# Changing a minibinder against a YwqK family antitoxin

The target is a toxin-antitoxin system YwqK family antitoxin from Sphingobacteriaceae.

Target sequence: MIDGKKQGEWKVYYLNGQLKSLENYTNDTLDGKVFYYGPNGILRSKASYKMGVAVDSFIMYHTNGNINLAEWRDDRGKSQGVFRVYYDSGQLSQIGTKKDGHFEDTCRTFYKNGKPREMKVYQNNLRNGIWVYYNEDGEVVQTEAYENDVLLEKLSQ

Starting binder: RERVKAEDSPHLVKMAEVYLDNILENGFEGFDEDLASELKALEESGNATRSDYLSRLKKYFGDDEDEHYVER

A model of the two together, with the target as the first chain:
């Protein structure tokens, strides 16, 4: 520390002695790589910061070490492009896109058996298009039609 | 190593924020059943704020220890 402010690599440990976090600071502000761990030594997250702003790859892990969530962030710290979320089994649970931090276009969710669960469409951060809901057997059980967040129709099976 | 009172890492706060920004818009996905039940209960209460969700998620990603060690 310099003048009571964190500088450079900062390591924190659980009371059991395992590494809890490795974080890089400039004047108490996150700046550089960051790694965060569970008390069993399993990596729970890694990210990069530019003077307090999370940028580039942002990755989180389940307590068992399998990937939980991955997204990319621009230099303003806004999520852009494809994001993925996973069950702790390693199977894909969600995939979609972000534009300036908001869901955009088609986002899909899945059951653990790999079959579609939901298909949701966004435009300009508003619900738009046909939203489809499936059961675990792959059958459509509900649809909703949206135009700019306005529910126009809802059909159930 | 110096034993000090634990404070929330700024990154831990960010983990909670990133997770929340990907969960509420698409509903609950991919977490253990206990957390899923708690977040759903918050939603069903009708009074939950973003701060309430963030507090629960920070607890989930973090730990219950009041102190930790830092390297001098």
């Amino acid at each position: 520390m310099i003048d009571g402010k964190k500088q450079g690599e900062w390591k924190v440990y659980y009371l059991n002695g395992q590494l809890k976090s490795l974080e890089n600071y400039t004047n108490d502000t996150l700046d550089g790589k960051v790694f965060y761990y569970g008390p069993n030594g399993i990596l729970r997250s890694k990210a990069s910061y530019k003077m307090g702003v999370a940028v580039d790859s942002f990755i989180m892990y389940h307590t068992n070490g399998n990937i939980n969530l991955a997204e990319w962030r621009d230099d303003r710290g806004k999520s852009q492009g494809v994001f993925r979320v996973y069950y702790d089994s390693g199977q894909l649970s969600q995939i979609g896109t972000k534009k300036d931090g908001h869901f955009e276009d088609t986002c899909r969710t899945f059951y653990k058996n790999g079959k579609p669960r939901e298909m949701k469409v966004y435009q300009n951060n508003l619900r738009n298009g046909i939203w489809v809901y499936y059961n675990e057997d792959g059958e459509v059980v509900q649809t909703e039609a949206y135009e700019n967040d306005v529910l126009l129709e809802k059909l159930s099976q | 190593r110096e034993r000090v009172k634990a404070e929330d890492s700024p990154h831990l706060v960010k983990m909670a924020e990133v997770y929340l920004d990907n969960i509420l818009e698409n509903g609950f996905e991919g977490f253990d059943e206990d957390l899923a039940s708690e977040l759903k209960a918050l939603e069903e209460s009708g009074n939950a704020t973003r701060s309430d969700y963030l507090s629960r998620l920070k607890k989930y990603f973090g730990d219950d220890e009041d102190e930790h060690y830092v390297e001098r």

All structures and changes in binding described here are computed, not measured.

1. Q: Asn22, in the binder's first helix, touches target Leu69 and hydrogen bonds to Glu71, Gln94 and Lys98. Does Asn22 to His make the binder stickier?

A: Yes, it is predicted to be stickier, and it becomes the parent, the best design so far. Histidine keeps target Leu69 and Lys98 and adds Phe83 and Phe103, whose aromatic rings probably suit its flat face.

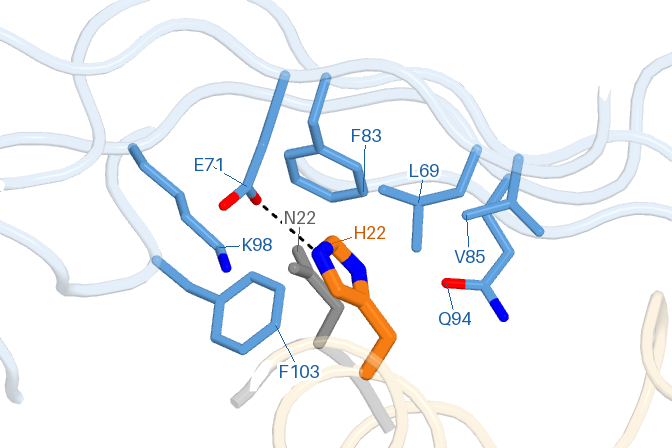
Asn22 to His near target Leu69, Phe83, Lys98 and Phe103, with the old side chain gray, the new one orange and target residues blue. Each close-up shows one of several predicted models, with close polar atoms joined by dashes; the discussion ignores those that don't recur across predictions.

2. Q: Further along that helix, Glu25 contacts target Phe103, Lys120 and Tyr122. Does Glu25 to Ile leave binding unchanged?

A: No, predicted binding goes up, and the substitution is kept. Isoleucine rests against target Phe103, while binder Asn26 gains contacts with Phe103 and Tyr122. This aromatic patch seems to prefer a hydrocarbon neighbor to a charged one.

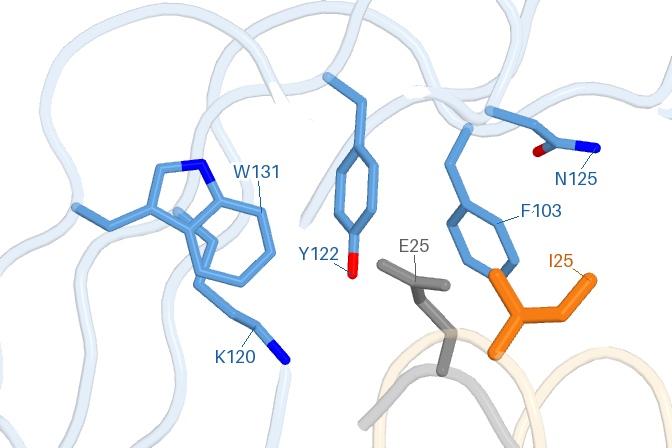
Glu25 to Ile beside target Phe103, Lys120 and Tyr122.

3. Q: Earlier in the helix, Pro10 touches target Leu30, and binder Met15 lies against target Tyr36, Ser45 and Met60. What do Pro10 to Phe and Met15 to Tyr together do to affinity?

A: They leave predicted affinity about the same, so the parent stays. Phe10 adds target Tyr49, while Tyr15 loses target Tyr36, possibly an even trade.

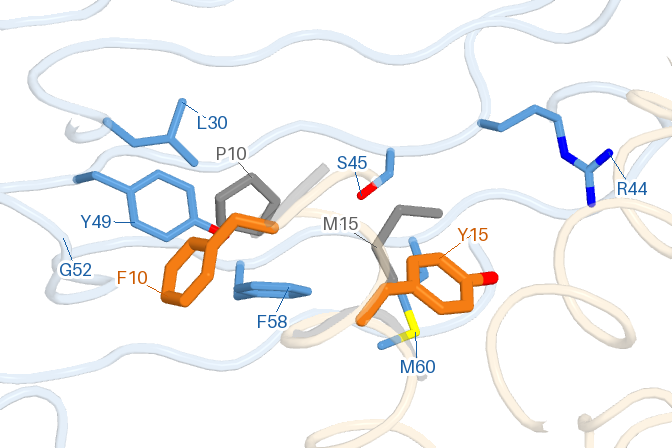
Pro10 to Phe and Met15 to Tyr with target Leu30, Ser45, Tyr49 and Met60.

4. Q: Glu43, in the binder's second helix, has no lasting contact with the target. Is Glu43 to Lys a gain, a loss or neutral for binding?

A: Neutral in the prediction, and not kept. Lysine also stays clear of the target, which likely explains why reversing the charge matters little.

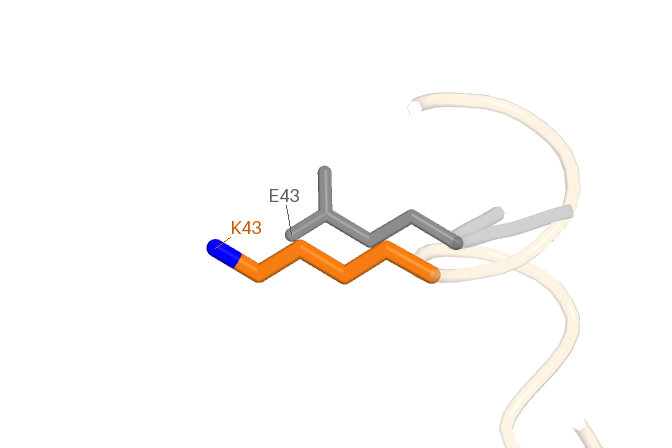
Glu43 to Lys, with no target residue near enough to draw.

5. Q: Binder Arg1 touches target Tyr13 and hydrogen bonds to the Gly17 backbone, while Asp21 in the binder's first helix grazes target Phe103. Do Arg1 to Leu and Asp21 to Glu make the binder stickier?

A: No, it is modelled as about equally sticky, and neither is kept. Leu1 retains target Tyr13 but loses the hydrogen bond. Glu21 forms a salt bridge with target Lys98, perhaps offset by the nearby negative charge of target Glu71.

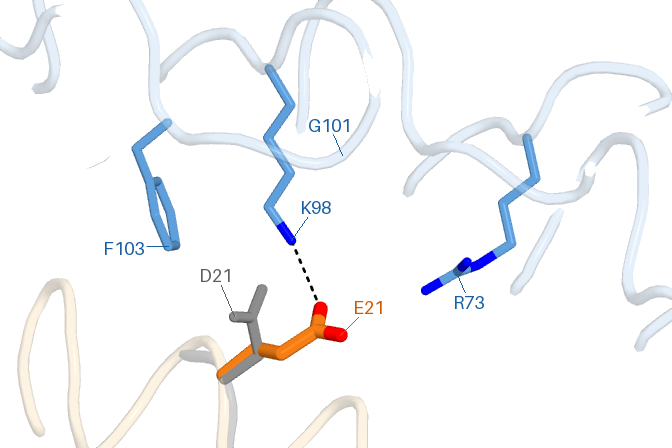
Asp21 to Glu near target Arg73, Lys98 and Phe103.

6. Q: Asn26, ending the binder's first helix, hydrogen bonds to target Gln94, Lys120 and Tyr122, and binder loop residue Asp63 pairs with target Lys20. Do Asn26 to Val and Asp63 to Phe leave binding unchanged?

A: Yes, computed binding is essentially unchanged, and the parent stands. Val26 touches target Gln94 and Phe103, and Phe63 meets target Tyr14, Lys20 and Tyr36. The new packing may just repay the lost polar bonds.

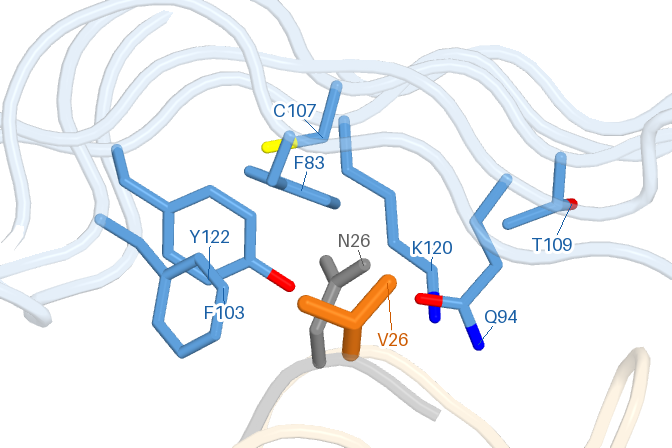
Asn26 to Val among target Gln94, Phe103, Lys120 and Tyr122.

7. Q: Val18, in the binder's first helix, sits against target Phe58 and Leu69. A basic question, but what does Val18 to Asp do to affinity?

A: It leaves predicted affinity alone, and valine stays. Aspartate gives up both hydrophobic contacts for a salt bridge with target Arg73, which plausibly compensates.

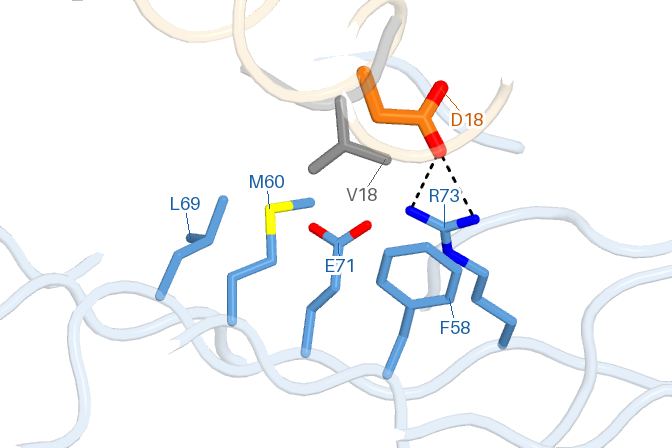
Val18 to Asp near target Phe58, Leu69 and Arg73.

8. Q: Tyr60, in the binder's third helix, touches target Thr63. Should Tyr60 to Phe be labelled gain, loss or neutral?

A: Neutral for predicted binding, and not carried forward. Phenylalanine only brushes target Arg44, suggesting that the hydroxyl and the Thr63 contact contribute little.

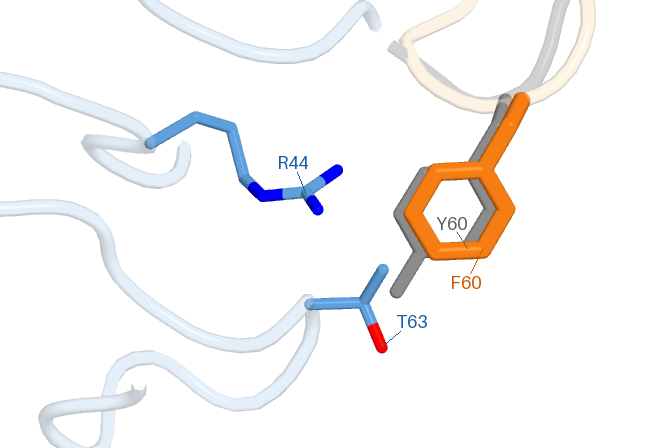
Tyr60 to Phe with target Arg44 and Thr63.

9. Q: This step returns to binder Asp63 and its salt bridge with target Lys20. Does Asp63 to Gly make the binder stickier?

A: No, it is predicted to be about equally sticky, so aspartate remains. Glycine makes no stable target contact. The bridge appears dispensable, as often happens where water competes for the charges.

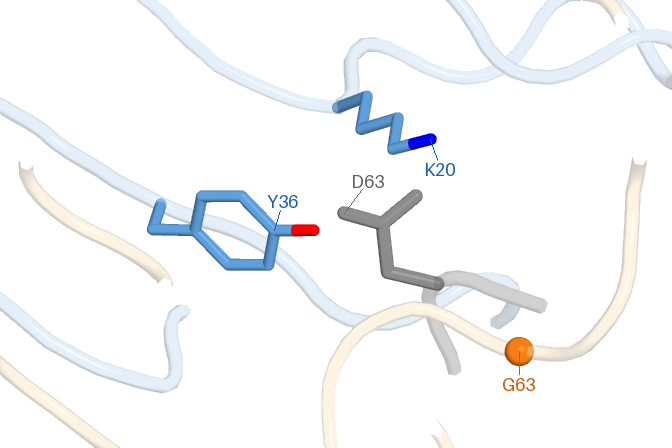
Asp63 to Gly near target Lys20 and Tyr36.

10. Q: His68, on the binder's second strand, touches target Val12 and hydrogen bonds to Lys20. Does His68 to Gln leave binding unchanged?

A: Yes, modelled binding holds about level, and the parent stays. Glutamine preserves both interactions, so its amide apparently does the ring's job.

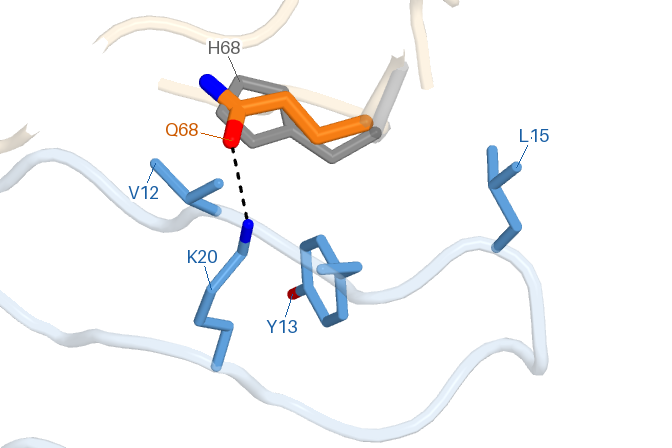
His68 to Gln beside target Val12 and Lys20.

11. Q: Binder Asp21 grazes target Phe103, and Phe31, in the loop after the binder's first helix, lies against target Asn68, Leu69 and Val85. What do Asp21 to Glu and Phe31 to Ala do to affinity?

A: They reduce predicted affinity and are dropped. Glu21 again pairs with target Lys98, but Ala31 loses all the ring's contacts. Since Glu21 is part of a neutral pair in step 5, lost packing is the likelier cause, though neither substitution is tested alone.

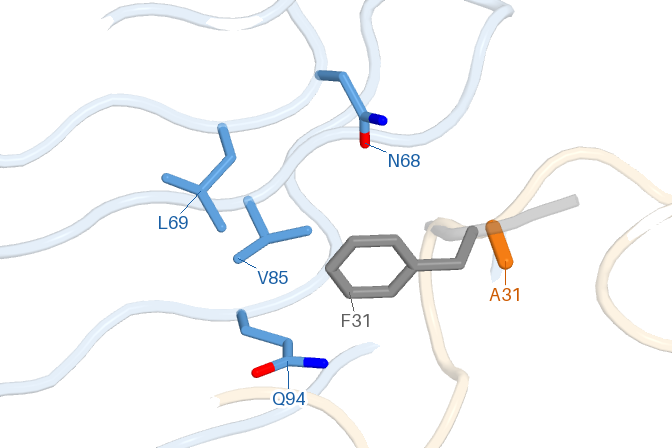
Phe31 to Ala near target Asn68, Leu69 and Val85.

12. Q: Binder Arg1 contacts target Tyr13 and Gly17, and the backbone of binder loop residue Gly30 hydrogen bonds to target Asn68. Is Arg1 to Lys with Gly30 to Ala a gain, a loss or neutral?

A: A large loss in predicted binding, and the parent stays. Lys1 keeps only target Tyr13. Ala30 loses the Asn68 bond and skims target Tyr87, Ser93 and Gln94. The loop may need glycine's small size or backbone freedom, but this step cannot separate the two substitutions.

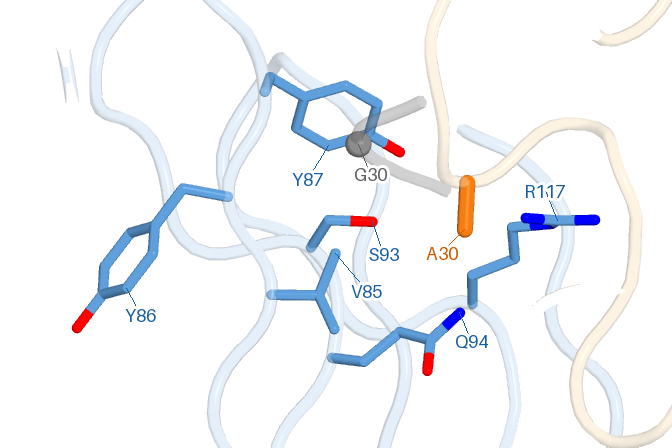
Gly30 to Ala near target Tyr87, Ser93 and Gln94.

13. Q: Binder Asn26 hydrogen bonds to target Gln94, Lys120 and Tyr122, while the binder's last residue, Arg72, has no settled contact. Do Asn26 to Leu and Arg72 to Gln make the binder stickier?

A: Yes, it is predicted to be stickier, and both enter the parent. Leu26 nestles among target Phe83, Gln94, Phe103, Cys107, Thr109, Lys120 and Tyr122. Gln72 touches target Trp10 and hydrogen bonds to the backbones of Met1 and Gln7. Filling a partly hydrophobic pocket, anchoring the tail, or both could explain the gain.

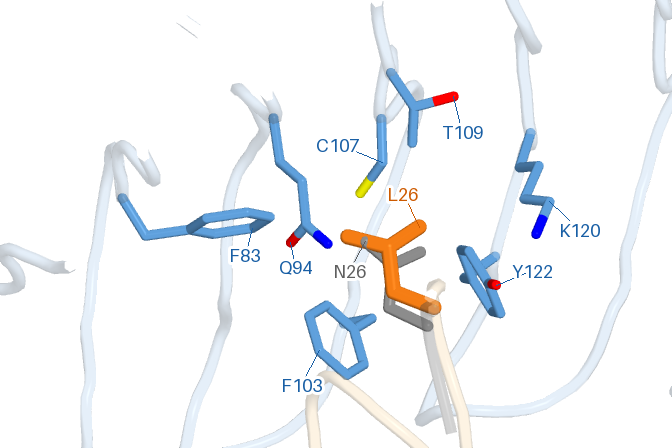
Asn26 to Leu among target Phe83, Phe103, Cys107 and Tyr122.

14. Q: Binder Pro10 still touches target Leu30. Does Pro10 to Phe, now alone, leave binding unchanged?

A: Yes, predicted binding is about the same, and proline stays. The ring again reaches target Tyr49, but binder Ser9 loses its hydrogen bond to target Glu23, perhaps cancelling any benefit.

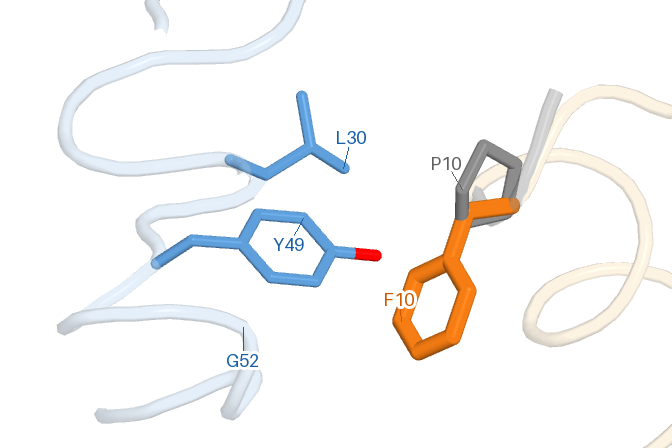
Pro10 to Phe beside target Leu30 and Tyr49.

15. Q: Binder loop residue Glu29 touches target Tyr87 and Thr109, forms a salt bridge with Arg117 near Glu118, and bonds through its backbone to Ser93 and Gln94. What does Glu29 to Ala do to affinity?

A: It leaves computed affinity roughly alone and is not kept. Alanine retains the backbone bonds and still touches target Arg117. Losing the salt bridge may be balanced by relief from repulsion with target Glu118.

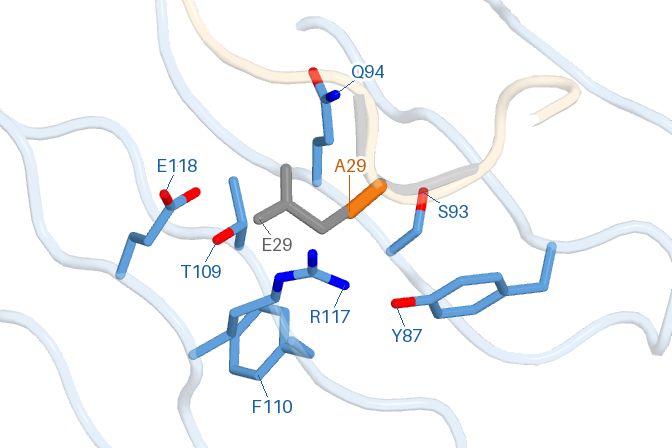
Glu29 to Ala with target Ser93, Gln94, Arg117 and Glu118.

16. Q: Starting from that same glutamate, paired with target Arg117, is Glu29 to Tyr a gain, a loss or neutral?

A: A predicted loss, so glutamate stays. Tyrosine keeps the backbone bonds and hydrogen bonds to target Glu118, but binder Leu26 and Phe28 both lose contacts. Because alanine manages without the salt bridge, the likelier problem is a bulky ring disturbing its neighbors.

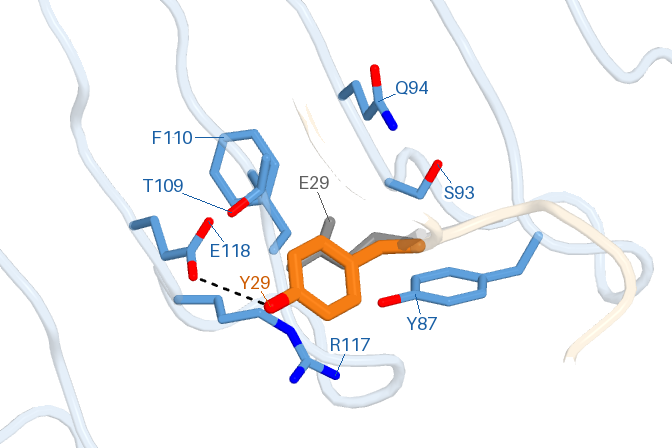
Glu29 to Tyr with target Tyr87, Thr109, Arg117 and Glu118.

17. Q: In the current parent, loop residue Phe31 rests on target Val85. Does Phe31 to Tyr make the binder stickier?

A: No, it is predicted to be less sticky, and phenylalanine stays. Tyrosine still touches Val85, so its own contacts do not explain the loss. Binder His22 and Leu26 lose hydrogen bonds to target Gln94 and Lys120 respectively, hinting that the hydroxyl shifts the nearby helix.

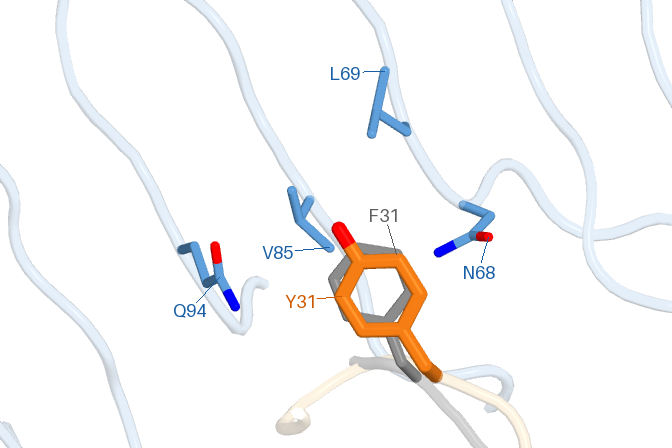
Phe31 to Tyr near target Asn68, Leu69, Val85 and Gln94.

The best design comes from step 13 and carries Asn22 to His, Glu25 to Ile, Asn26 to Leu and Arg72 to Gln. It is predicted to bind far better than the starting binder, with a confidently modelled interface.

Final binder: RERVKAEDSPHLVKMAEVYLDHILILGFEGFDEDLASELKALEESGNATRSDYLSRLKKYFGDDEDEHYVEQ

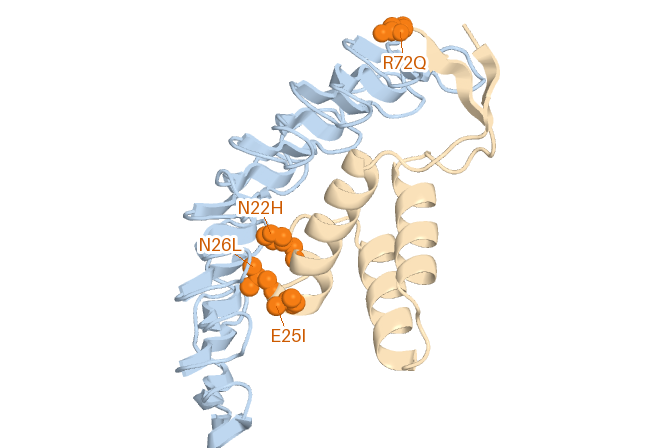
The final complex, with the target pale blue, the binder pale orange and the side chains that differ from the start as orange spheres.

The predictions favor ring-shaped and hydrophobic side chains where the binder's first helix meets target Phe83, Phe103 and Tyr122. That means histidine at binder position 22, which both packs and hydrogen bonds, and isoleucine at 25. Leucine at 26 is favored jointly with glutamine at 72.

The rest of the modelled interface rests largely on binder His11, Met15 and Tyr19 along the helix, and on Tyr69 and Glu71, whose backbones pair with target Tyr13 and Lys11. The substitutions tried at binder positions 10, 18, 43, 60, 63 and 68 bring no predicted benefit, even when they add a contact or salt bridge.

The binder loop at positions 29 to 31 calls for the most care, since every predicted loss includes a substitution there. The predictions favor glutamate or alanine at 29 and phenylalanine at 31, and argue against tyrosine at either. Paired substitutions also suggest keeping glycine at 30 and avoiding a side chain too small to reach the target at 31.